Sequence variation in a minibinder against a Rhodobacterales RNA 2',3'-cyclic phosphodiesterase

The target is an RNA 2',3'-cyclic phosphodiesterase from Rhodobacterales: MRAFVALDLPEAIRRPLTRLQAGLSVGRLVDEDNLHLTLAFLGEIDPQKAQDLAARLADLPDAPIELTLTGIDIMGGKKPNLLVMDAAPTQALVTLQDRVRRIAMDAGIEMERRRFRPQVTLARFGKVMTTKDERGLAAFLSLNAPYSLPTELADTVTLYRSHLTGDSADYEPLAEFLLTG

The starting design is a minibinder of 93 residues: GTRARFESERVRRYDSEAGRKRDFLRVRMFVEAPRADGGTKHFKAVMSAPLDAPDYKEQLRRKNERYLQGVLPSFASRRERERIRRDFERFLG

Predicted complex (target, then binder):
Amino acid sequence: MRAFVALDLPEAIRRPLTRLQAGLSVGRLVDEDNLHLTLAFLGEIDPQKAQDLAARLADLPDAPIELTLTGIDIMGGKKPNLLVMDAAPTQALVTLQDRVRRIAMDAGIEMERRRFRPQVTLARFGKVMTTKDERGLAAFLSLNAPYSLPTELADTVTLYRSHLTGDSADYEPLAEFLLTG
Amino acid sequence: GTRARFESERVRRYDSEAGRKRDFLRVRMFVEAPRADGGTKHFKAVMSAPLDAPDYKEQLRRKNERYLQGVLPSFASRRERERIRRDFERFLG
């Protein structure tokens, strides 16, 4: 199964992000219910590894994460690939991500070593953008350059199964772990 | 001791194995487990099965059994897990 571990976004973050997305005239928007902050991308894993991971994740720390979204950005070098909302890489968030990665590796899951850049994907772009699309994206970025959100508490880590279609992704929660005890 | 309760909802989502959207019964098992320090650990196990499958209840039982054998031994005694299994059967009807 295709899987990942994410920090779920509180309503106080999801609703403003949905309103922000409404201003974008290009790309494919990530649905409100699919907005998340990925902690670990697991790739293709067997069901036994997913179960072992879930058992180990139940021991995550009992503290909610202070989550501060700090601004919009574009990923993908010269050609835009993703519109993202960056999050402040606080020590608590980086520590949580590092622990989730270690737990996944202890469950026998191979993952590439990558620098953690906490972010929420808002939209995906196709390979080809018209001049009108590029102008629309540039206008959106200029208008929303100072965008940020107040700090909010995120209290849930979820193991997701990813179901891919040609045009969309659907995320099935397998287990949800509350960071409050 | 460790206890569980169950909630269900009907969810329409894409099923990659079937190649189409289906209606699923999604069951959440809410687990509360005492900690050694006097607090309580909370988590939810999530199970789903397609409602149009004739064996959807058996699919949910197998998924619940995987949690009972794979996850819950860290939090629940054998007697508590047997009670949770019986409660799940009652919940399914």
């Amino acid at each position: 199964m295709r899987a990942f571990v994410a920090l779920d976004l509180p309503e106080a973050i999801r609703r403003p992000l949905t309103r922000l997305q409404a201003g974008l005239s290009v790309g494919r928007l990530v649905d409100e219910d699919n907005l998340h902050l990925t902690l670990a991308f697991l790739g293709e894993i067997d069901p036994q590894k997913a179960q072992d991971l879930a058992a180990r994740l139940a021991d995550l720390p009992d503290a909610p994460i202070e989550l501060t979204l700090t601004g919009i950005d574009i990923m993908g070098g010269k050609k835009p690939n993703l519109l993202v909302m960056d999050a402040a890489p606080t020590q608590a968030l980086v520590t949580l991500q590092d622990r989730v990665r270690r737990i996944a590796m202890d469950a026998g899951i191979e993952m590439e070593r990558r620098r953690f850049r906490p972010q929420v994907t808002l939209a995906r772009f196709g390979k080809v953008m018209t001049t009108k699309d590029e102008r629309g994206l540039a206008a959106f970025l200029s208008l929303n350059a100072p965008y940020s959100l107040p700090t909010e508490l995120a209290d849930t880590v979820t193991l997701y199964r990813s179901h891919l279609t040609g045009d969309s992704a659907d995320y099935e929660p397998l287990a949800e772990f509350l960071l409050t005890g | 001791g460790t206890r569980a309760r169950f909630e269900s909802e009907r969810v329409r989502r894409y099923d990659s194995e079937a190649g189409r959207k289906r209606d699923f019964l999604r069951v959440r098992m809410f687990v509360e487990a005492p900690r050694a320090d006097g607090g309580t650990k909370h988590f939810k196990a999530v199970m789903s099965a397609p409602l149009d499958a004739p064996d959807y209840k058996e699919q949910l039982r197998r998924k619940n059994e995987r949690y009972l054998q794979g996850v819950l031994p860290s939090f629940a005694s054998r007697r508590e897990r047997e009670r949770i299994r019986r409660d799940f059967e009652r919940f399914l009807g």

The site on the target comprises a helical face from Gln51 to Asp59, the loop that follows it, and a strand from Glu172 to Leu178 with neighbouring residues. It mixes nonpolar surface with several acidic side chains. Every structure described here, and every gain, loss or absence of effect, is computed rather than measured. Each mutant is compared with the parent sequence, meaning the best design up to that point. Initially this is the starting design, which cannot be placed on the target with confidence.

The mutant F75I is classified as reducing predicted affinity. This helical position of the binder exchanges an aromatic ring for a branched side chain, but neither version has a reliable binding geometry from which to explain the loss.

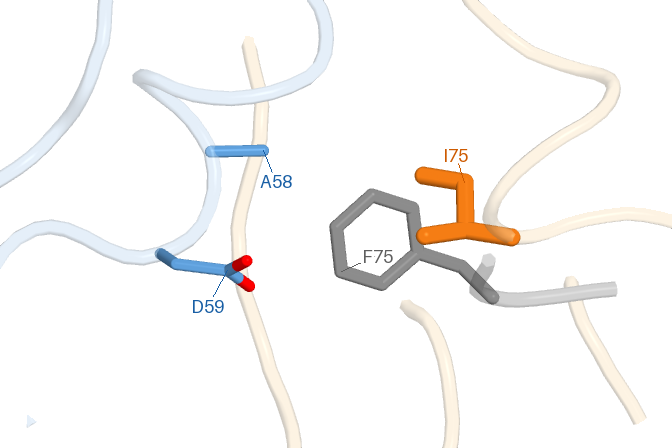
The F75I edit, with the old side chain in gray, the new one in orange and target Ala58 and Asp59 in blue. In every panel, a dashed line is a polar contact in that particular model; the text follows the consensus of the predictions, so the two can differ.

Consider F43N: relative to the parent sequence, predicted affinity is lowered. A small polar amide replaces a ring in the binder's third strand. The loss of nonpolar surface may matter, although the complex remains too uncertain to say.

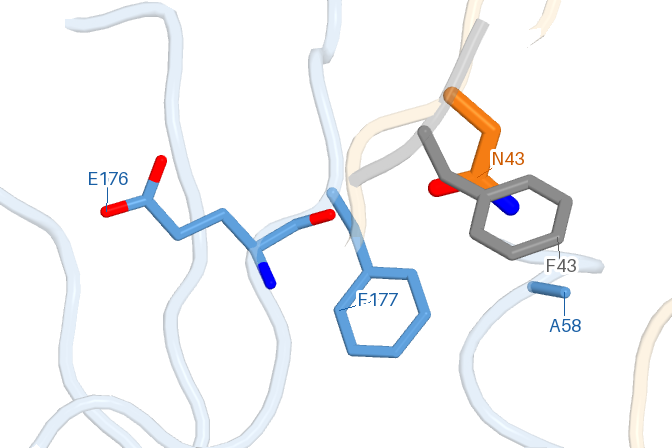
The F43N edit with target Ala58, Glu176 and Phe177.

Checked in silico, H42M looks like a downgrade. Methionine brings a flexible thioether to the third strand in place of an imidazole, and no dependable contacts account for the result.

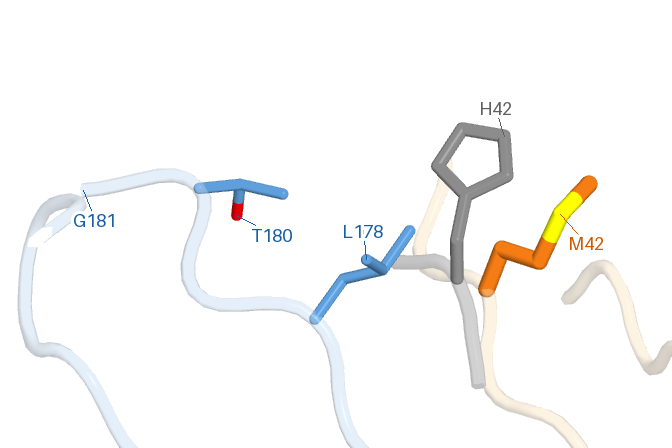
The H42M edit with target Leu178, Thr180 and Gly181.

The R28K mutant is predicted to engage the target less strongly than the parent sequence does. This second-strand position keeps its positive charge, which suggests that arginine's reach or guanidinium group matters, though neither design docks convincingly.

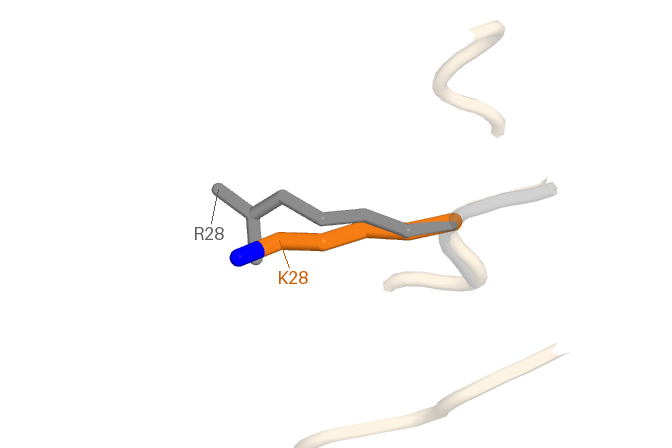
The R28K edit, with the parent binder superimposed on the mutant's pose.

Following S48R, the binder is expected to bind about as strongly as before. A long cationic side chain in the third strand leaves the placement unresolved, and the starting design remains the parent sequence.

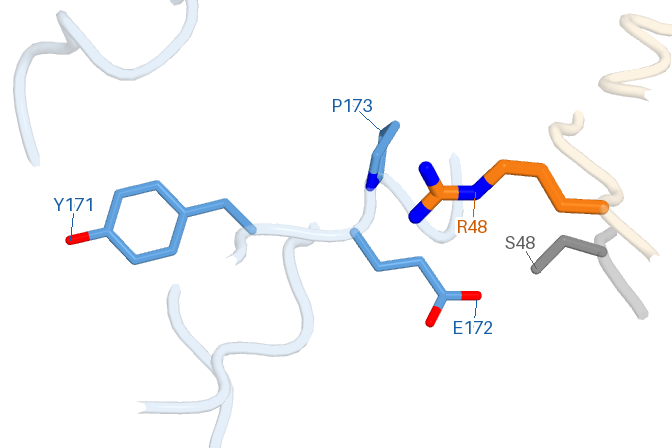
The S48R edit with target Tyr171, Glu172 and Pro173.

For predicted binding, K44A is highly beneficial. The binder now adopts a well-defined position, in which Ala44 of its third strand forms a backbone-to-backbone hydrogen bond with target Glu176. Since such a bond needs no particular side chain, a plausible inference is that the long lysine hinders pairing of the two strands. K44A is carried forward.

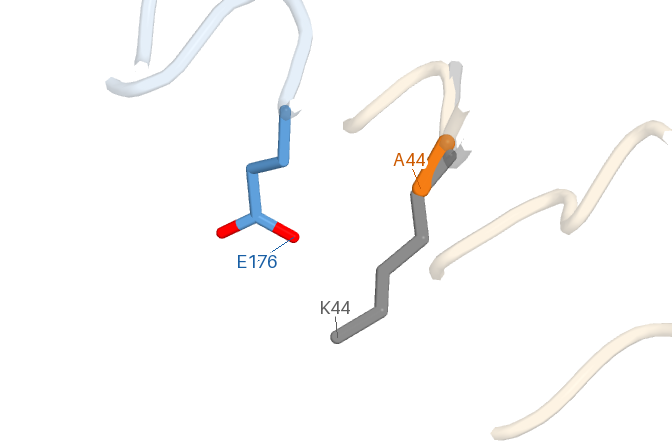
The K44A edit with target Glu176.

The mutant F75L is classified computationally as affinity-reducing. In the new parent sequence, binder Phe75 rests against Ala55 and Ala58 of the target helix, whereas leucine keeps no persistent contact. A flat ring may cover these small alanines better than a branched aliphatic group, which would also fit the result for isoleucine.

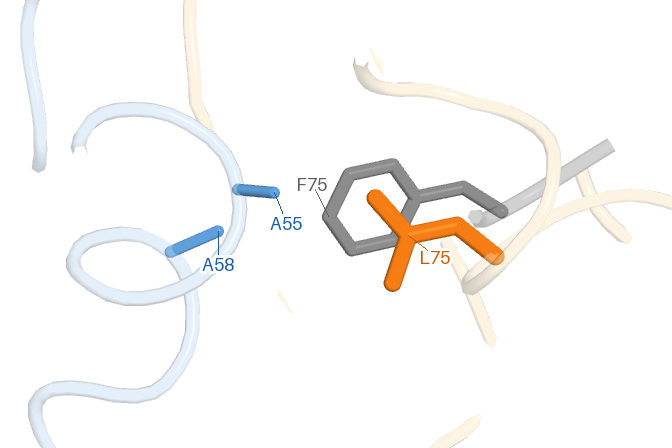
The F75L edit with target Ala55 and Ala58.

Consider H42I/A44S/G70I, for which predicted affinity falls far below that of the parent sequence. Binder Ile42 lies against target Leu178 as histidine does, and Ser44 keeps the backbone bond to target Glu176 while adding a hydrogen bond to that residue. In the binder helix, Ile70 presses on target Gln51, which glycine only grazes. Elsewhere, binder Arg35 gains a salt bridge with target Asp62, and binder Lys41 a hydrogen bond to the backbone of target Ala58. These apparently favorable contacts do not explain the loss, and no single edit can be blamed.

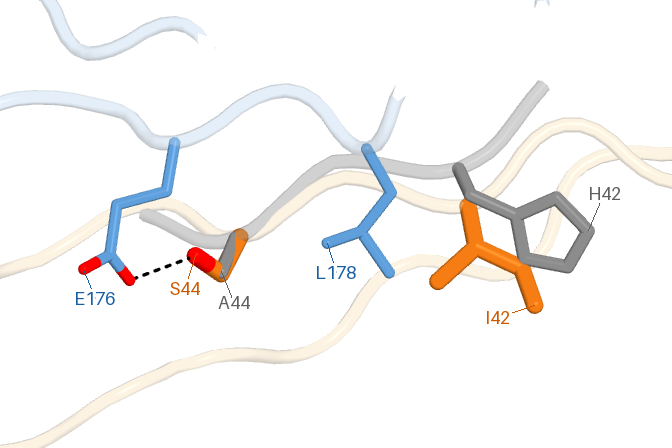
The A44S and H42I edits with target Glu176 and Leu178.

Checked in silico, Y14R makes little difference and is not retained. Tyr14, in the binder's first strand, brushes target Thr165 and Asp170, and arginine does the same while also reaching target Ser168. Such glancing contacts probably contribute little with either side chain.

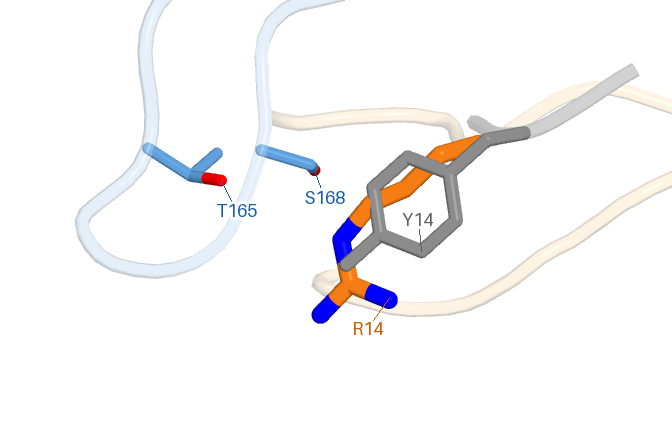
The Y14R edit with target Thr165 and Ser168.

The A36P mutant is predicted to engage the target about as strongly as the parent sequence does. Neither residue in this binder loop makes lasting contact with the target. Nearby, binder Lys41 shifts its salt bridge from target Asp59 to Asp62 and gains hydrogen bonds to the target backbone at Ala58 and Leu60. The rearrangement brings no evident advantage, and the edit is set aside.

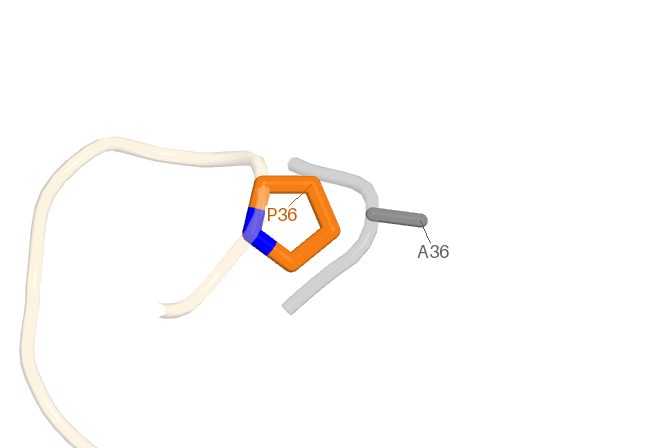
The A36P edit in the binder.

Following K41A, the binder is expected to bind more strongly. Lys41, in the third strand, lies against target Asp59 and forms a salt bridge with it, while alanine only skims target Ala58. However, binder Arg35 now pairs with Asp59. Removing the lysine may therefore free this carboxylate for a better-placed partner, so that losing a salt bridge need not be costly. K41A joins K44A in the parent sequence.

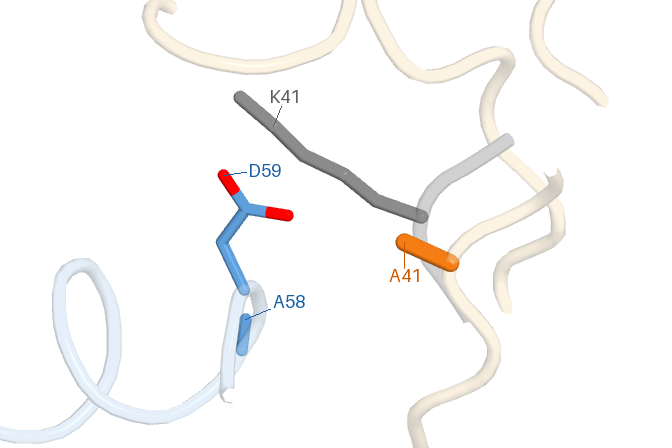
The K41A edit with target Ala58 and Asp59.

For modelled binding, R26W is detrimental. Both arginine and tryptophan at this position in the binder's second strand sit against target Pro173. Aromatic rings often stack well on proline, and the contacts leave the decline unexplained.

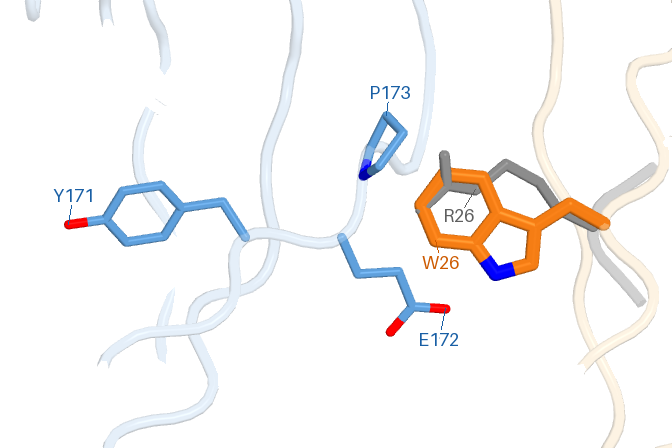
The R26W edit with target Tyr171, Glu172 and Pro173.

The mutant V11R/R13E/Y67K is classified as greatly reducing predicted affinity. In the parent binder, Val11 has no stable contact with the target, Arg13 in the first strand forms a salt bridge with target Glu172, and Tyr67 in the helix hydrogen-bonds to the backbone of target Leu174. The mutant can no longer be positioned reliably. Repulsion between binder Glu13 and target Glu172 is a plausible cause, as is loss of the tyrosine hydroxyl, but the effects of the three edits cannot be separated.

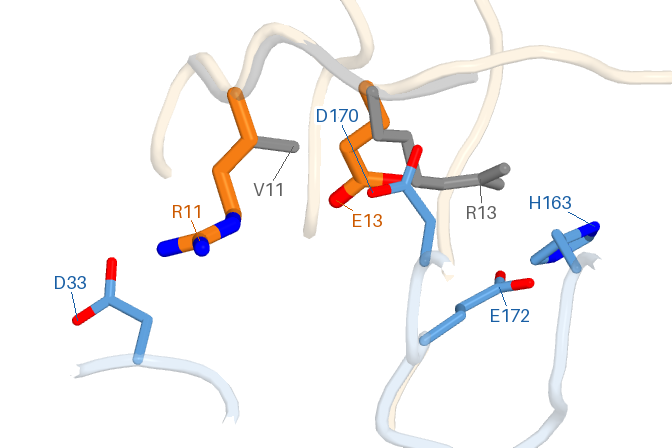
The R13E and V11R edits, superimposed on the parent's pose, with target Asp33, His163, Asp170 and Glu172.

Consider R28M: relative to the parent sequence, computed affinity is sharply lowered. Binder Arg28 lies along target Glu176 and forms a salt bridge with it, whereas with uncharged methionine the whole binding geometry becomes uncertain. Together with the earlier lysine result, this suggests that the position depends on both the charge and the shape of arginine.

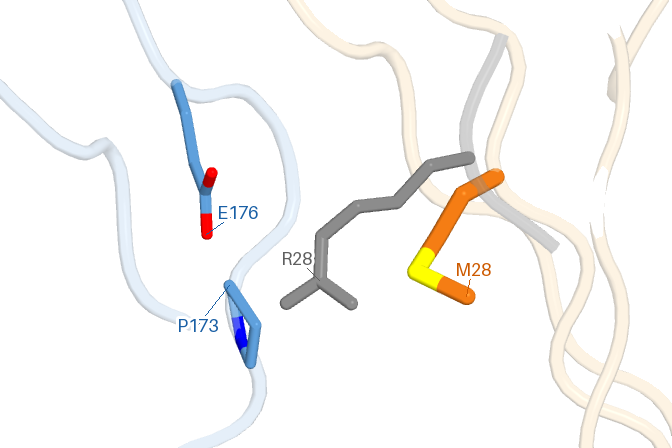
The R28M edit with target Pro173 and Glu176.

Checked in silico, D37R/A45L/F75H looks like an upgrade. In the binder loop, Asp37 has no consistent partner, while Arg37 leans on target Pro61. Binder Leu45 extends alanine's light contact with target Leu174 to Ala175. Binder His75 stays against target Ala58 and replaces phenylalanine's packing on Ala55 with a hydrogen bond to its backbone. Binder Arg35 also gains a hydrogen bond to target Thr180. Added positive charge near an acidic surface and a ring able to donate a hydrogen bond may both help, but no edit is tested alone. All three are kept.

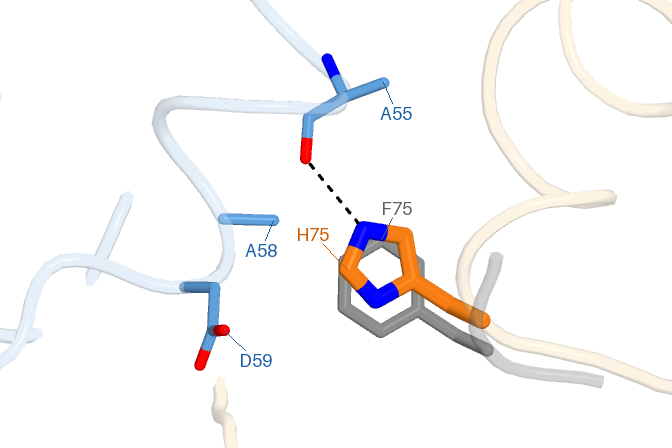
The F75H edit with target Ala55, Ala58 and Asp59.

The best design overall carries D37R/K41A/K44A/A45L/F75H, has a confidently modelled interface and ranks far above the start in the predictions: GTRARFESERVRRYDSEAGRKRDFLRVRMFVEAPRARGGTAHFALVMSAPLDAPDYKEQLRRKNERYLQGVLPSHASRRERERIRRDFERFLG

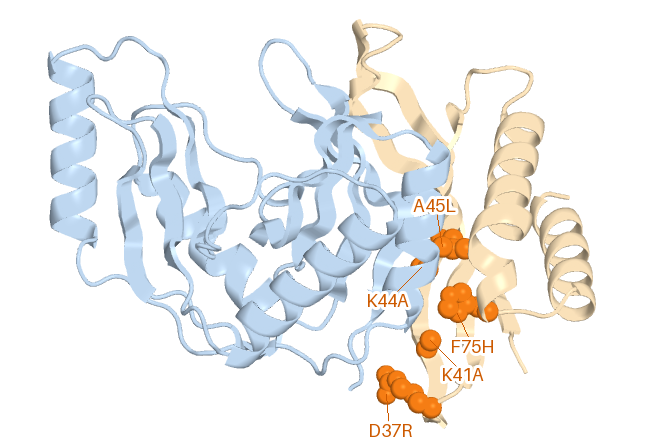
The final complex, with the target in pale blue, the binder in pale orange and side chains that differ from the start as orange spheres.

The predictions favor a binder that pairs a strand with the target's strand, through backbone hydrogen bonds from binder His42, Ala44 and Val46 to target Leu178, Glu176 and Leu174, respectively. Around this pairing they favor arginines facing carboxylates, with binder Arg13, Arg28 and Arg35 meeting target Glu172, Glu176 and Asp59. Binder Ser48 and Tyr67 add hydrogen bonds to target Glu172 and the Leu174 backbone, while binder Arg26 and Arg37 rest on target Pro173 and Pro61. The alanine-rich target helix is covered by the binder's nonpolar Phe43 and Val71 and by a ring at position 75.

The same predictions prefer alanine to lysine at binder positions 41 and 44. They argue against replacing Arg28, and against branched aliphatic residues at 75, asparagine at 43, methionine at 42 and tryptophan at 26. The combinations V11R/R13E/Y67K and H42I/A44S/G70I are both strongly disfavored, the latter even though it adds contacts with the target.